Side-chain edits in an antibody Fv modelled against a GIY-YIG domain-containing protein

The target was a bacterial GIY-YIG domain-containing protein: MNRRQELNQMYKEIKIEAGVYQIRNTKNGKVFVAGTNNLKTMNGKRFELQMGTSYNKTLQREWNEYGEDAFVFEILETMEPKQDPFYDLKDAVSKREAYWIEQLEPFGEKGYNAERK

The starting Fv, with heavy (HC) and light (LC) chains each numbered sequentially, was: VH: EVQLVQSGAEVKKPGSSVKVSCKASGGTFSDYAYSWVRQAPGQGLEWMGVIVAISGGENYAQKFQGRVTITADESTSTAYMELSSLRSEDTAVYYCARGGFNARPDALGYWGQGTLVTVSS VL: NFMLTQPHSVSESPGKTVTISCTRSSGDIRKKPVQWYQQRPGSAPTTVIYENSKRPSGVPDRFSGSIDSSSNSASLTISGLKTEDEADYYCQSQDVSTYLIVFGGGTKLTVL

Co-folded model of the target and the binder:
């Protein structure tokens, strides 16, 4: 590994990454899908569920019922950084979130996302 | 290292409010949850509530619901607890505590030094 | 709602072993982790056990925690007692349905 590769690995290890993730109930297969500019927010979502403070009442109820060991947090996609000054990361994340929501249909019996009309 | 430094002691009249601050250092403030725990003179520990810093999610003990507000300010790395409609039985030492062992918010790994709030006429 | 019941006080001689109990009144004690805190007079609490049996860095291995599911209780055991162990000890767990944090009433340990 040359010095540039070492520095790039260091920057990746401390870099905040955007992306799309899911929270999956391994007992029934239901998922919650969310995009974020900061994938560390998955830890915040875990803490909310662990303290009973989630605004997603269906997910909170099933977290209580099945127990936290039934749930896994999974990254679906990380966002590629671009050095274009017109690149809008927030918009890119939103579009990829919409893509994954369309593919997974995480509504009703299949998931915890609220339907949008 | 991890430190939670709280604001100084306060003397308050019944019916007023108090707001106690808790400045955190050692780690990224928004990675944790912050609880408030009080201890009346000669009594045990009593949990009041929690805030999850990154999202602002809150939960409160029912005894304090409607009188307590817990907030977090990431820009100053400071958590706050405000207790309103003070009574003499609210005289206590108020502690902030950070949940943090293996990132579980219900394990209070680090504690502030405590803030004495005395409610008297 | 549940309670964690601890003995009011315990005492034992230096070098000996003491066990402090913490009994949960309702709900299975195994469903939420139990923490133990030490509080010396005039000081803030410090954590001596978390997640039932784990010790934070700097806590001696003579402190140990355990769970007894048959009695629905947790225990803090301190072996090789030292006079510096004289303190109040609190257990703590979480309500399964409301997620509220609950402390036990506390146990005063005297080392004589």
């Amino acid at each position: 590994m040359n010095r540039r590769q070492e520095l790039n690995q260091m920057y990746k290890e401390i870099k905040i990454e955007a992306g799309v993730y899911q929270i999956r109930n391994t007992k029934n297969g239901k998922v919650f899908v969310a995009g974020t500019n900061n994938l560390k927010t998955m830890n915040g979502k875990r803490f909310e569920l662990q303290m009973g403070t989630s605004y997603n009442k269906t997910l909170q109820r099933e977290w209580n019922e099945y127990g936290e060991d039934a749930f896994v947090f999974e990254i679906l996609e990380t966002m590629e950084p671009k050095q274009d000054p017109f690149y809008d990361l927030k918009d890119a994340v939103s579009k990829r979130e919409a893509y994954w929501i369309e593919q997974l249909e995480p509504f009703g019996e299949k998931g915890y996302n609220a339907e949008r009309k | 290292e991890v430190q939670l430094v709280q604001s100084g002691a306060e003397v308050k009249k019944p019916g007023s409010s108090v707001k106690v601050s808790c400045k955190a250092s050692g780690g990224t403030f928004s990675d944790y949850a912050y609880s408030w725990v009080r201890q009346a003179p000669g009594q045990g520990l009593e949990w009041m509530g929690v805030i999850v810093a990154i999202s602002g999610g809150e939960n409160y003990a029912q005894k304090f619901q409607g009188r307590v507000t817990i907030t977090a300010d990431e820009s100053t790395s400071t958590a706050y607890m405000e207790l309103s409609s003070l009574r003499s039985e609210d005289t206590a030492v108020y502690y902030c505590a950070r949940g943090g062992f293996n990132a579980r918010p219900d394990a209070l790994g680090y504690w502030g030094q405590g803030t004495l709030v005395t409610v008297s006429s | 709602n549940f309670m964690l019941t601890q003995p009011h006080s315990v005492s034992e001689s230096p070098g000996k072993t003491v066990t402090i109990s913490c009994t949960r009144s309702s709900g299975d004690i195994r469903k939420k982790p139990v923490q133990w805190y030490q509080q010396r007079p005039g000081s803030a609490p410090t954590t001596v056990i978390y997640e039932n049996s784990k010790r934070p860095s700097g806590v001696p291995d003579r402190f140990s925690g355990s769970i007894d599911s048959s009695s629905n209780s947790a225990s803090l055991t301190i072996s090789g007692l030292k006079t510096e162990d004289e303190a109040d000890y609190y257990c703590q767990s979480q309500d399964v349905s409301t997620y509220l944090i609950v402390f036990g009433g506390g146990t005063k340990l005297t080392v004589l």

All structures were computed, and every statement about binding rests on an assessment of those predicted interfaces rather than on measurement.

The first mutant, HC Arg104→Tyr, was expected to be a far weaker binder than the starting Fv, which served as the template. The CDR-H3 arginine had formed a salt bridge with target Glu68. Neutral tyrosine cannot supply that pairing, which may explain why no reliable complex was predicted.

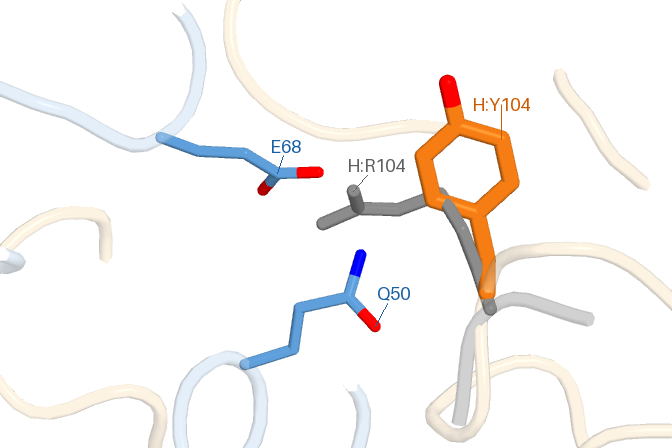
HC Arg104→Tyr beside target Gln50 and Glu68, with the old side chain in gray, the new one in orange and target residues in blue. Here and below, any dashes link polar atoms that lie close in one sampled model; the text follows the consensus of the predictions, so the two can differ.

LC Val96→Ala left predicted binding about the same. Neither side chain made a consistent target contact from this CDR-L3 position, so shortening it apparently cost little. The edit was not kept.

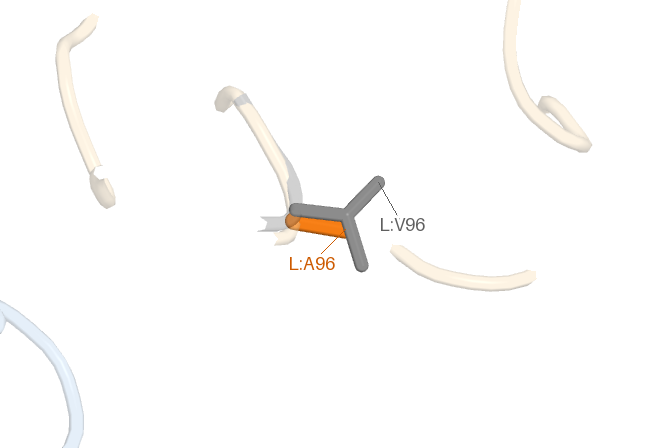
LC Val96→Ala, with the old binder laid onto the new pose and no target residue near enough to draw.

With HC Glu58→Thr, the Fv was expected to be a comparable binder, and the template stood. Both residues only grazed target Thr53 from CDR-H2, suggesting that the negative charge mattered little. Elsewhere, HC Ala103 lost its packing against target Phe47 without evident penalty.

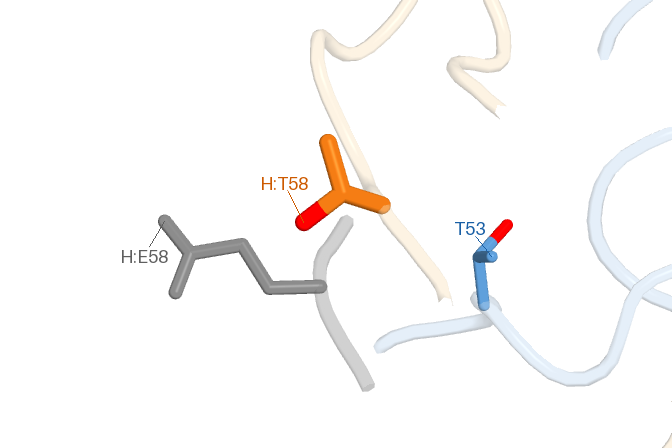
HC Glu58→Thr beside target Thr53.

HC Asp31→Tyr, in CDR-H1, also made no clear difference to expected binding. The aspartate had lain at the fringe of target Lys40 and Phe47, whereas the larger tyrosine rested against Lys40. This added peripheral contact seemed to be worth little, and the edit was set aside.

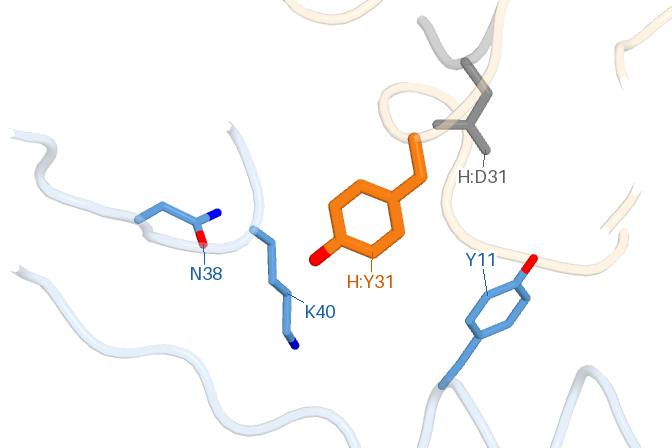
HC Asp31→Tyr with target Tyr11, Asn38 and Lys40.

The HC Ser55→Gly mutant was expected to be a stronger binder and became the template. The CDR-H2 serine had packed against and hydrogen-bonded to target Glu48, while glycine only brushed target Glu48 and Tyr55. However, HC Val52 now reached target Met51 and HC Ile54 reached target Glu48, although HC Ala103 lost contact with target Phe47. Removing the side chain may have let the loop seat its hydrophobic residues more closely, outweighing the lost hydrogen bond.

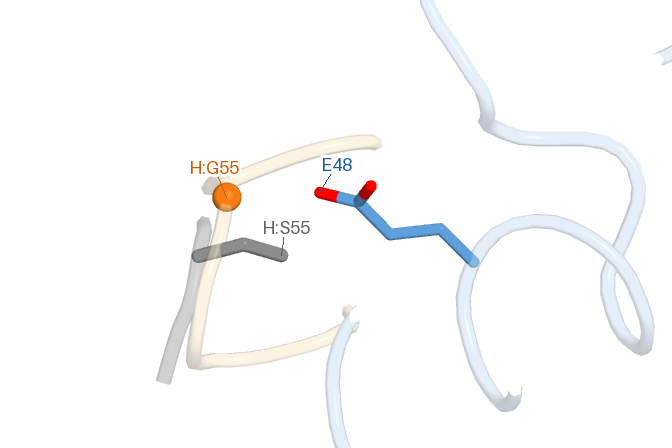
HC Ser55→Gly beside target Glu48.

HC Gly57→Tyr/HC Arg104→Ser was predicted to give a much weaker binder than this new template. Gly57 had sat at the edge of target Thr53 and Tyr55, and Arg104 had paired with target Glu68. The mutant could not be placed with confidence. Losing the salt bridge might have sufficed, so any crowding by the new ring could not be judged separately.

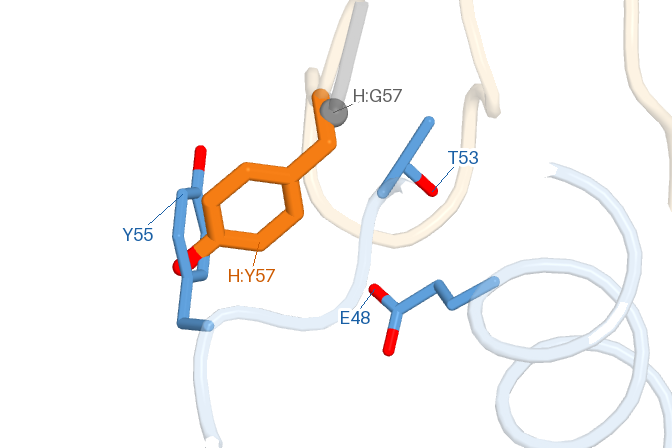
HC Gly57→Tyr, laid onto the template's pose, with target Glu48, Thr53 and Tyr55.

For HC Arg104→Ala, the expectation was again a far weaker binder. Alanine has neither the reach nor the charge to engage target Glu68, and no dependable pose emerged. Since a small residue fared as poorly as tyrosine, loss of the arginine was a likelier cause than a clash.

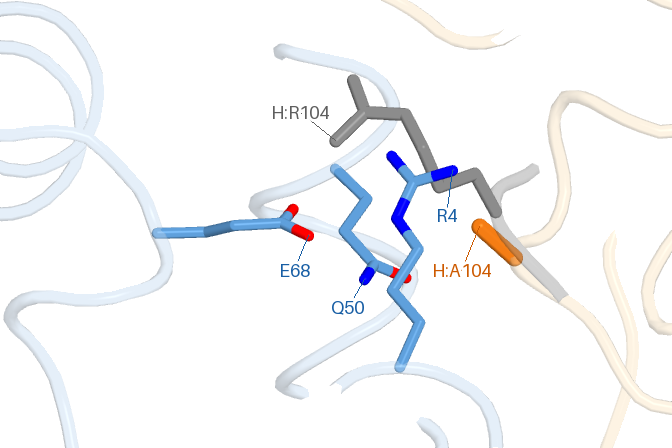
HC Arg104→Ala with target Arg4, Gln50 and Glu68.

The double mutant HC Gly57→Leu/HC Asp106→Glu was expected to bind much more weakly. In the template, Gly57 had only skirted target Thr53 and Tyr55, and Asp106 in CDR-H3 had lightly touched target Met51. With both enlarged, the model found no convincing arrangement. Limited room or a need for glycine's backbone flexibility could account for this, but neither edit could be blamed alone.

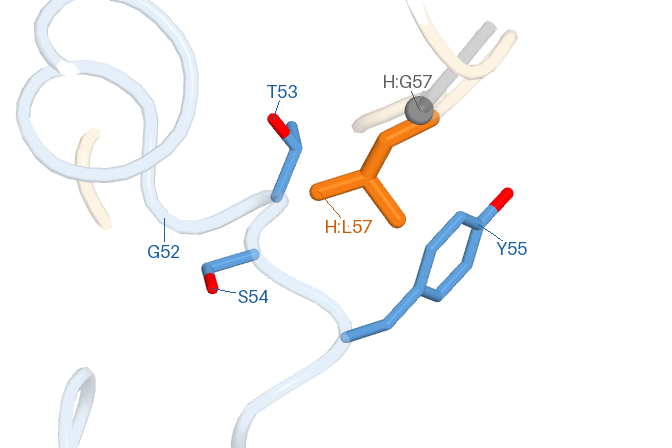
HC Gly57→Leu, laid onto the template's pose, with target Gly52, Thr53, Ser54 and Tyr55.

LC Tyr99→Asn yielded what was expected to be a stronger binder, and it was carried forward. The CDR-L3 tyrosine had lain against target Met51, Gly52 and Asn64. Asparagine packed against target Gln50, Met51 and Gly52 and hydrogen-bonded to Asn64. Other contacts appeared too: HC Val52 met target Thr53, HC Asp106 settled against target Met51, and LC Lys32 formed a salt bridge with target Glu68, while HC Ile54 drew away from target Glu48. The compact amide may have allowed a closer fit across both chains.

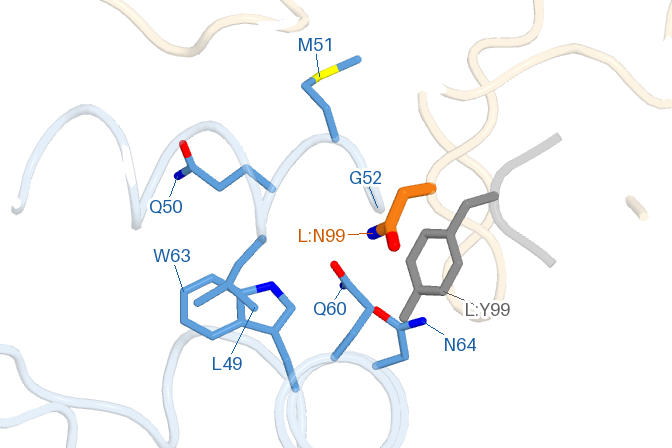
LC Tyr99→Asn with target Leu49, Gln50, Met51, Gly52, Gln60, Trp63 and Asn64.

On this template, HC Arg104→Leu was expected to be a far weaker binder. Leucine kept some of arginine's aliphatic character but none of its charge pairing with target Glu68, and the predicted pose became uncertain. Hydrophobic bulk was apparently no substitute.

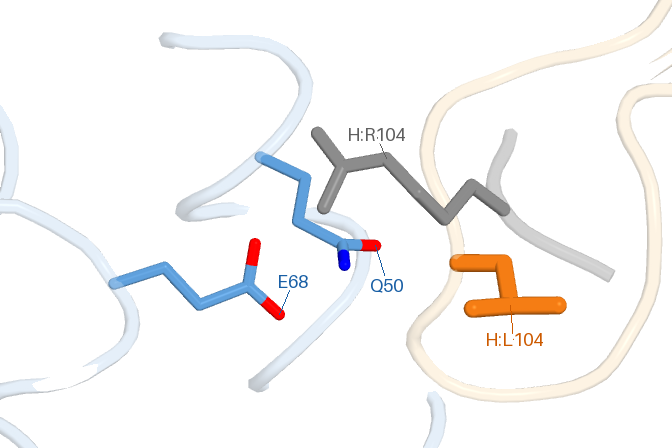
HC Arg104→Leu with target Gln50 and Glu68.

HC Asp106→Leu sharply weakened predicted binding. Leucine still lay against target Met51, as aspartate had, but the pose shifted and the light chain lost ground. The LC Lys32 salt bridge to target Glu68 disappeared, along with the packing of LC Asn99 against target Gln50 and LC Ile101 against target Met51. Although leucine is a natural partner for methionine, here it seemed to disturb the wider fit.

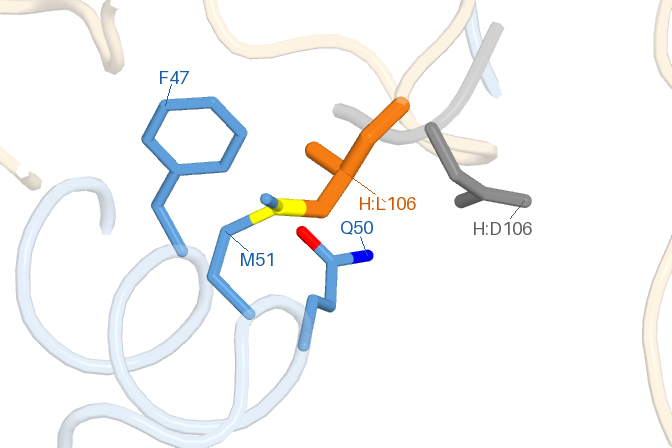
HC Asp106→Leu with target Phe47, Gln50 and Met51.

The HC Val50→Ser mutant was likewise expected to be a much weaker binder. This CDR-H2 valine had been among the side chains surrounding target Met51, and with serine no trustworthy complex was obtained. A small hydroxyl group probably made a poor wall for the nonpolar methionine.

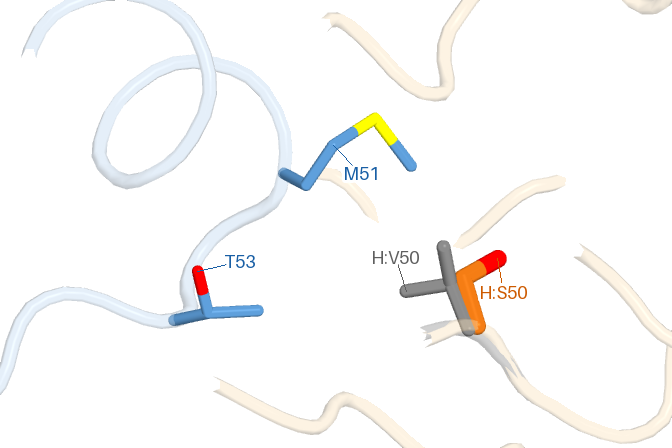
HC Val50→Ser, laid onto the template's pose, with target Met51 and Thr53.

Combining HC Gly56→Val/LC Val96→Gln produced a large fall in expected binding. The original residues had made only glancing contacts, with target Tyr55 and Asn64 respectively, so lost contacts did not explain why the mutant lacked a reliable pose. A branched valine may have strained the glycine-rich CDR-H2 turn, although the glutamine could also have contributed.

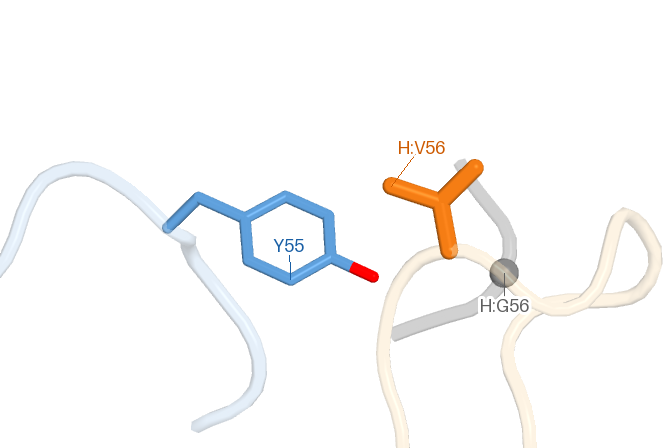
HC Gly56→Val, laid onto the template's pose, with target Tyr55.

HC Pro105→Ser was expected to be neither a stronger nor a weaker binder and was not retained. The CDR-H3 proline had packed against target Phe47, Gln50 and Met51. Serine kept the packing with Phe47 and Met51 and added hydrogen bonds to Gln50 and the Phe47 backbone. HC Trp47 gained contact with target Met51, as did HC Ile54 with target Glu48. In exchange, the LC Lys32 salt bridge was lost, as was the packing of HC Asp106 against target Met51 and LC Asn99 against target Gln50. The gains and losses appeared to cancel.

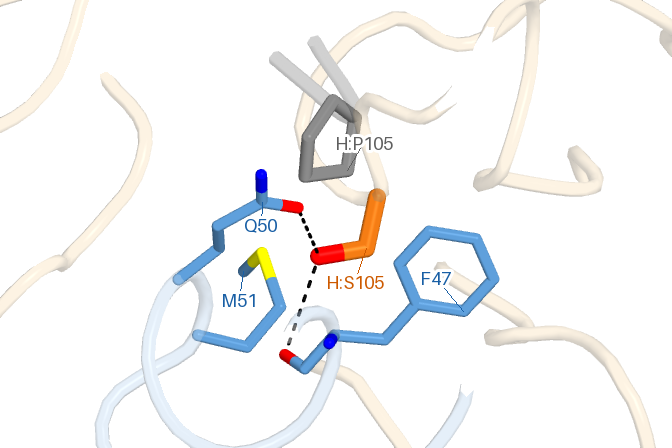
HC Pro105→Ser with target Phe47, Gln50 and Met51.

With HC Glu58→Asn/LC Val96→Ala, the Fv was expected to be a stronger binder, and both edits entered the template. The two positions remained marginal, near target Thr53 and Asn64 respectively. HC Ile54 regained its contact with target Glu48, while LC Asn99 lost its packing against target Gln50, an exchange that did not clearly explain the gain. The alanine alone had been neutral in the starting Fv, as had threonine at HC position 58, but the template had since changed and neither edit could take sole credit.

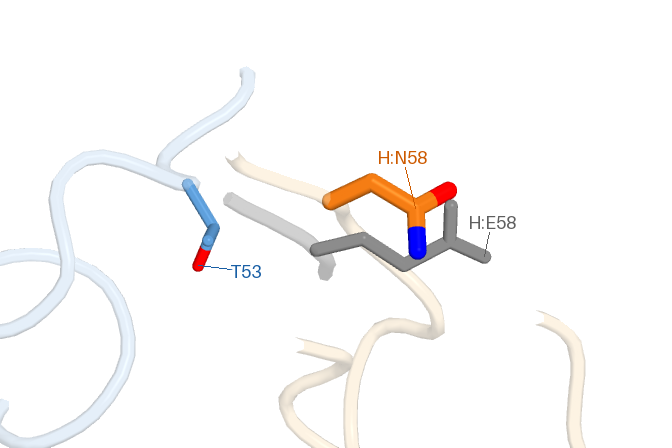
HC Glu58→Asn beside target Thr53.

Repeated on the updated template, HC Arg104→Ala was expected to give a far weaker binder. A pose was obtained this time, but alanine merely grazed target Gln50, the arginine's salt bridge to target Glu68 was gone, and HC Asp106 no longer packed against target Met51. LC Lys32 apparently could not compensate.

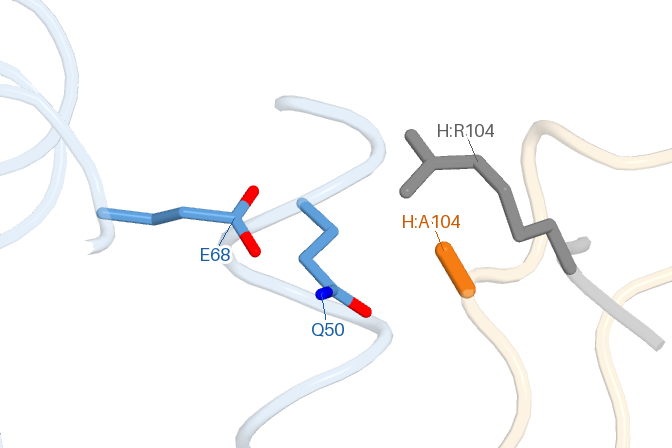
HC Arg104→Ala with target Gln50 and Glu68.

The best design overall carried HC Ser55→Gly/HC Glu58→Asn/LC Val96→Ala/LC Tyr99→Asn. It had a confidently predicted interface and was expected to be a far stronger binder than the starting Fv.

Its sequence was: VH: EVQLVQSGAEVKKPGSSVKVSCKASGGTFSDYAYSWVRQAPGQGLEWMGVIVAIGGGNNYAQKFQGRVTITADESTSTAYMELSSLRSEDTAVYYCARGGFNARPDALGYWGQGTLVTVSS VL: NFMLTQPHSVSESPGKTVTISCTRSSGDIRKKPVQWYQQRPGSAPTTVIYENSKRPSGVPDRFSGSIDSSSNSASLTISGLKTEDEADYYCQSQDASTNLIVFGGGTKLTVL

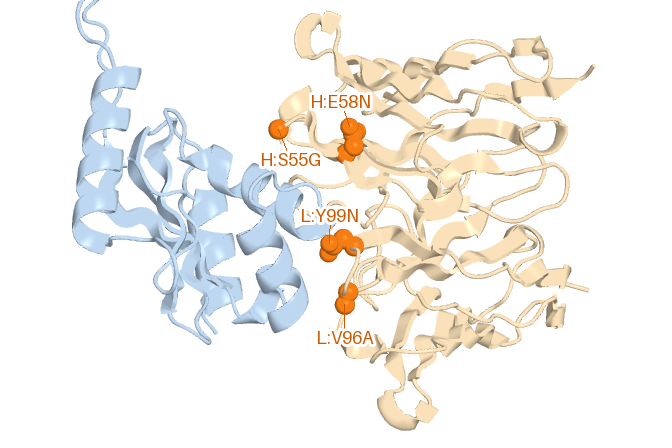
The whole final complex, with the target in pale blue, the binder in pale orange and side chains that differ from the start as orange spheres.

Taken together, the predictions favored a binder that enclosed target Met51 and met target Glu68 with positive charge. HC Val50, Val52, Pro105 and Asp106 and LC Asn99 and Ile101 surrounded the methionine, while HC Val52 and Ile54 extended the packing along the target helix from Thr41 to Glu48. HC Arg104 and LC Lys32 supplied the charge, and no tested replacement for the arginine was tolerated. Hydrogen bonds tied HC Asn59 and LC Gln94 to the target backbone, the HC Gly55 backbone to target Tyr55, and LC Asn99 and the LC Ser97 backbone to target Asn64.

The models preferred glycine to serine at HC position 55, a small amide to an aromatic ring at LC position 99, nonpolar valine at HC position 50 and short, polar aspartate at HC position 106. Either proline or serine served at HC position 105. They argued against removing HC Arg104, exchanging HC Val50 for a small polar residue or HC Asp106 for leucine and, less certainly because the evidence came from double mutants, adding bulk at HC Gly56 or Gly57.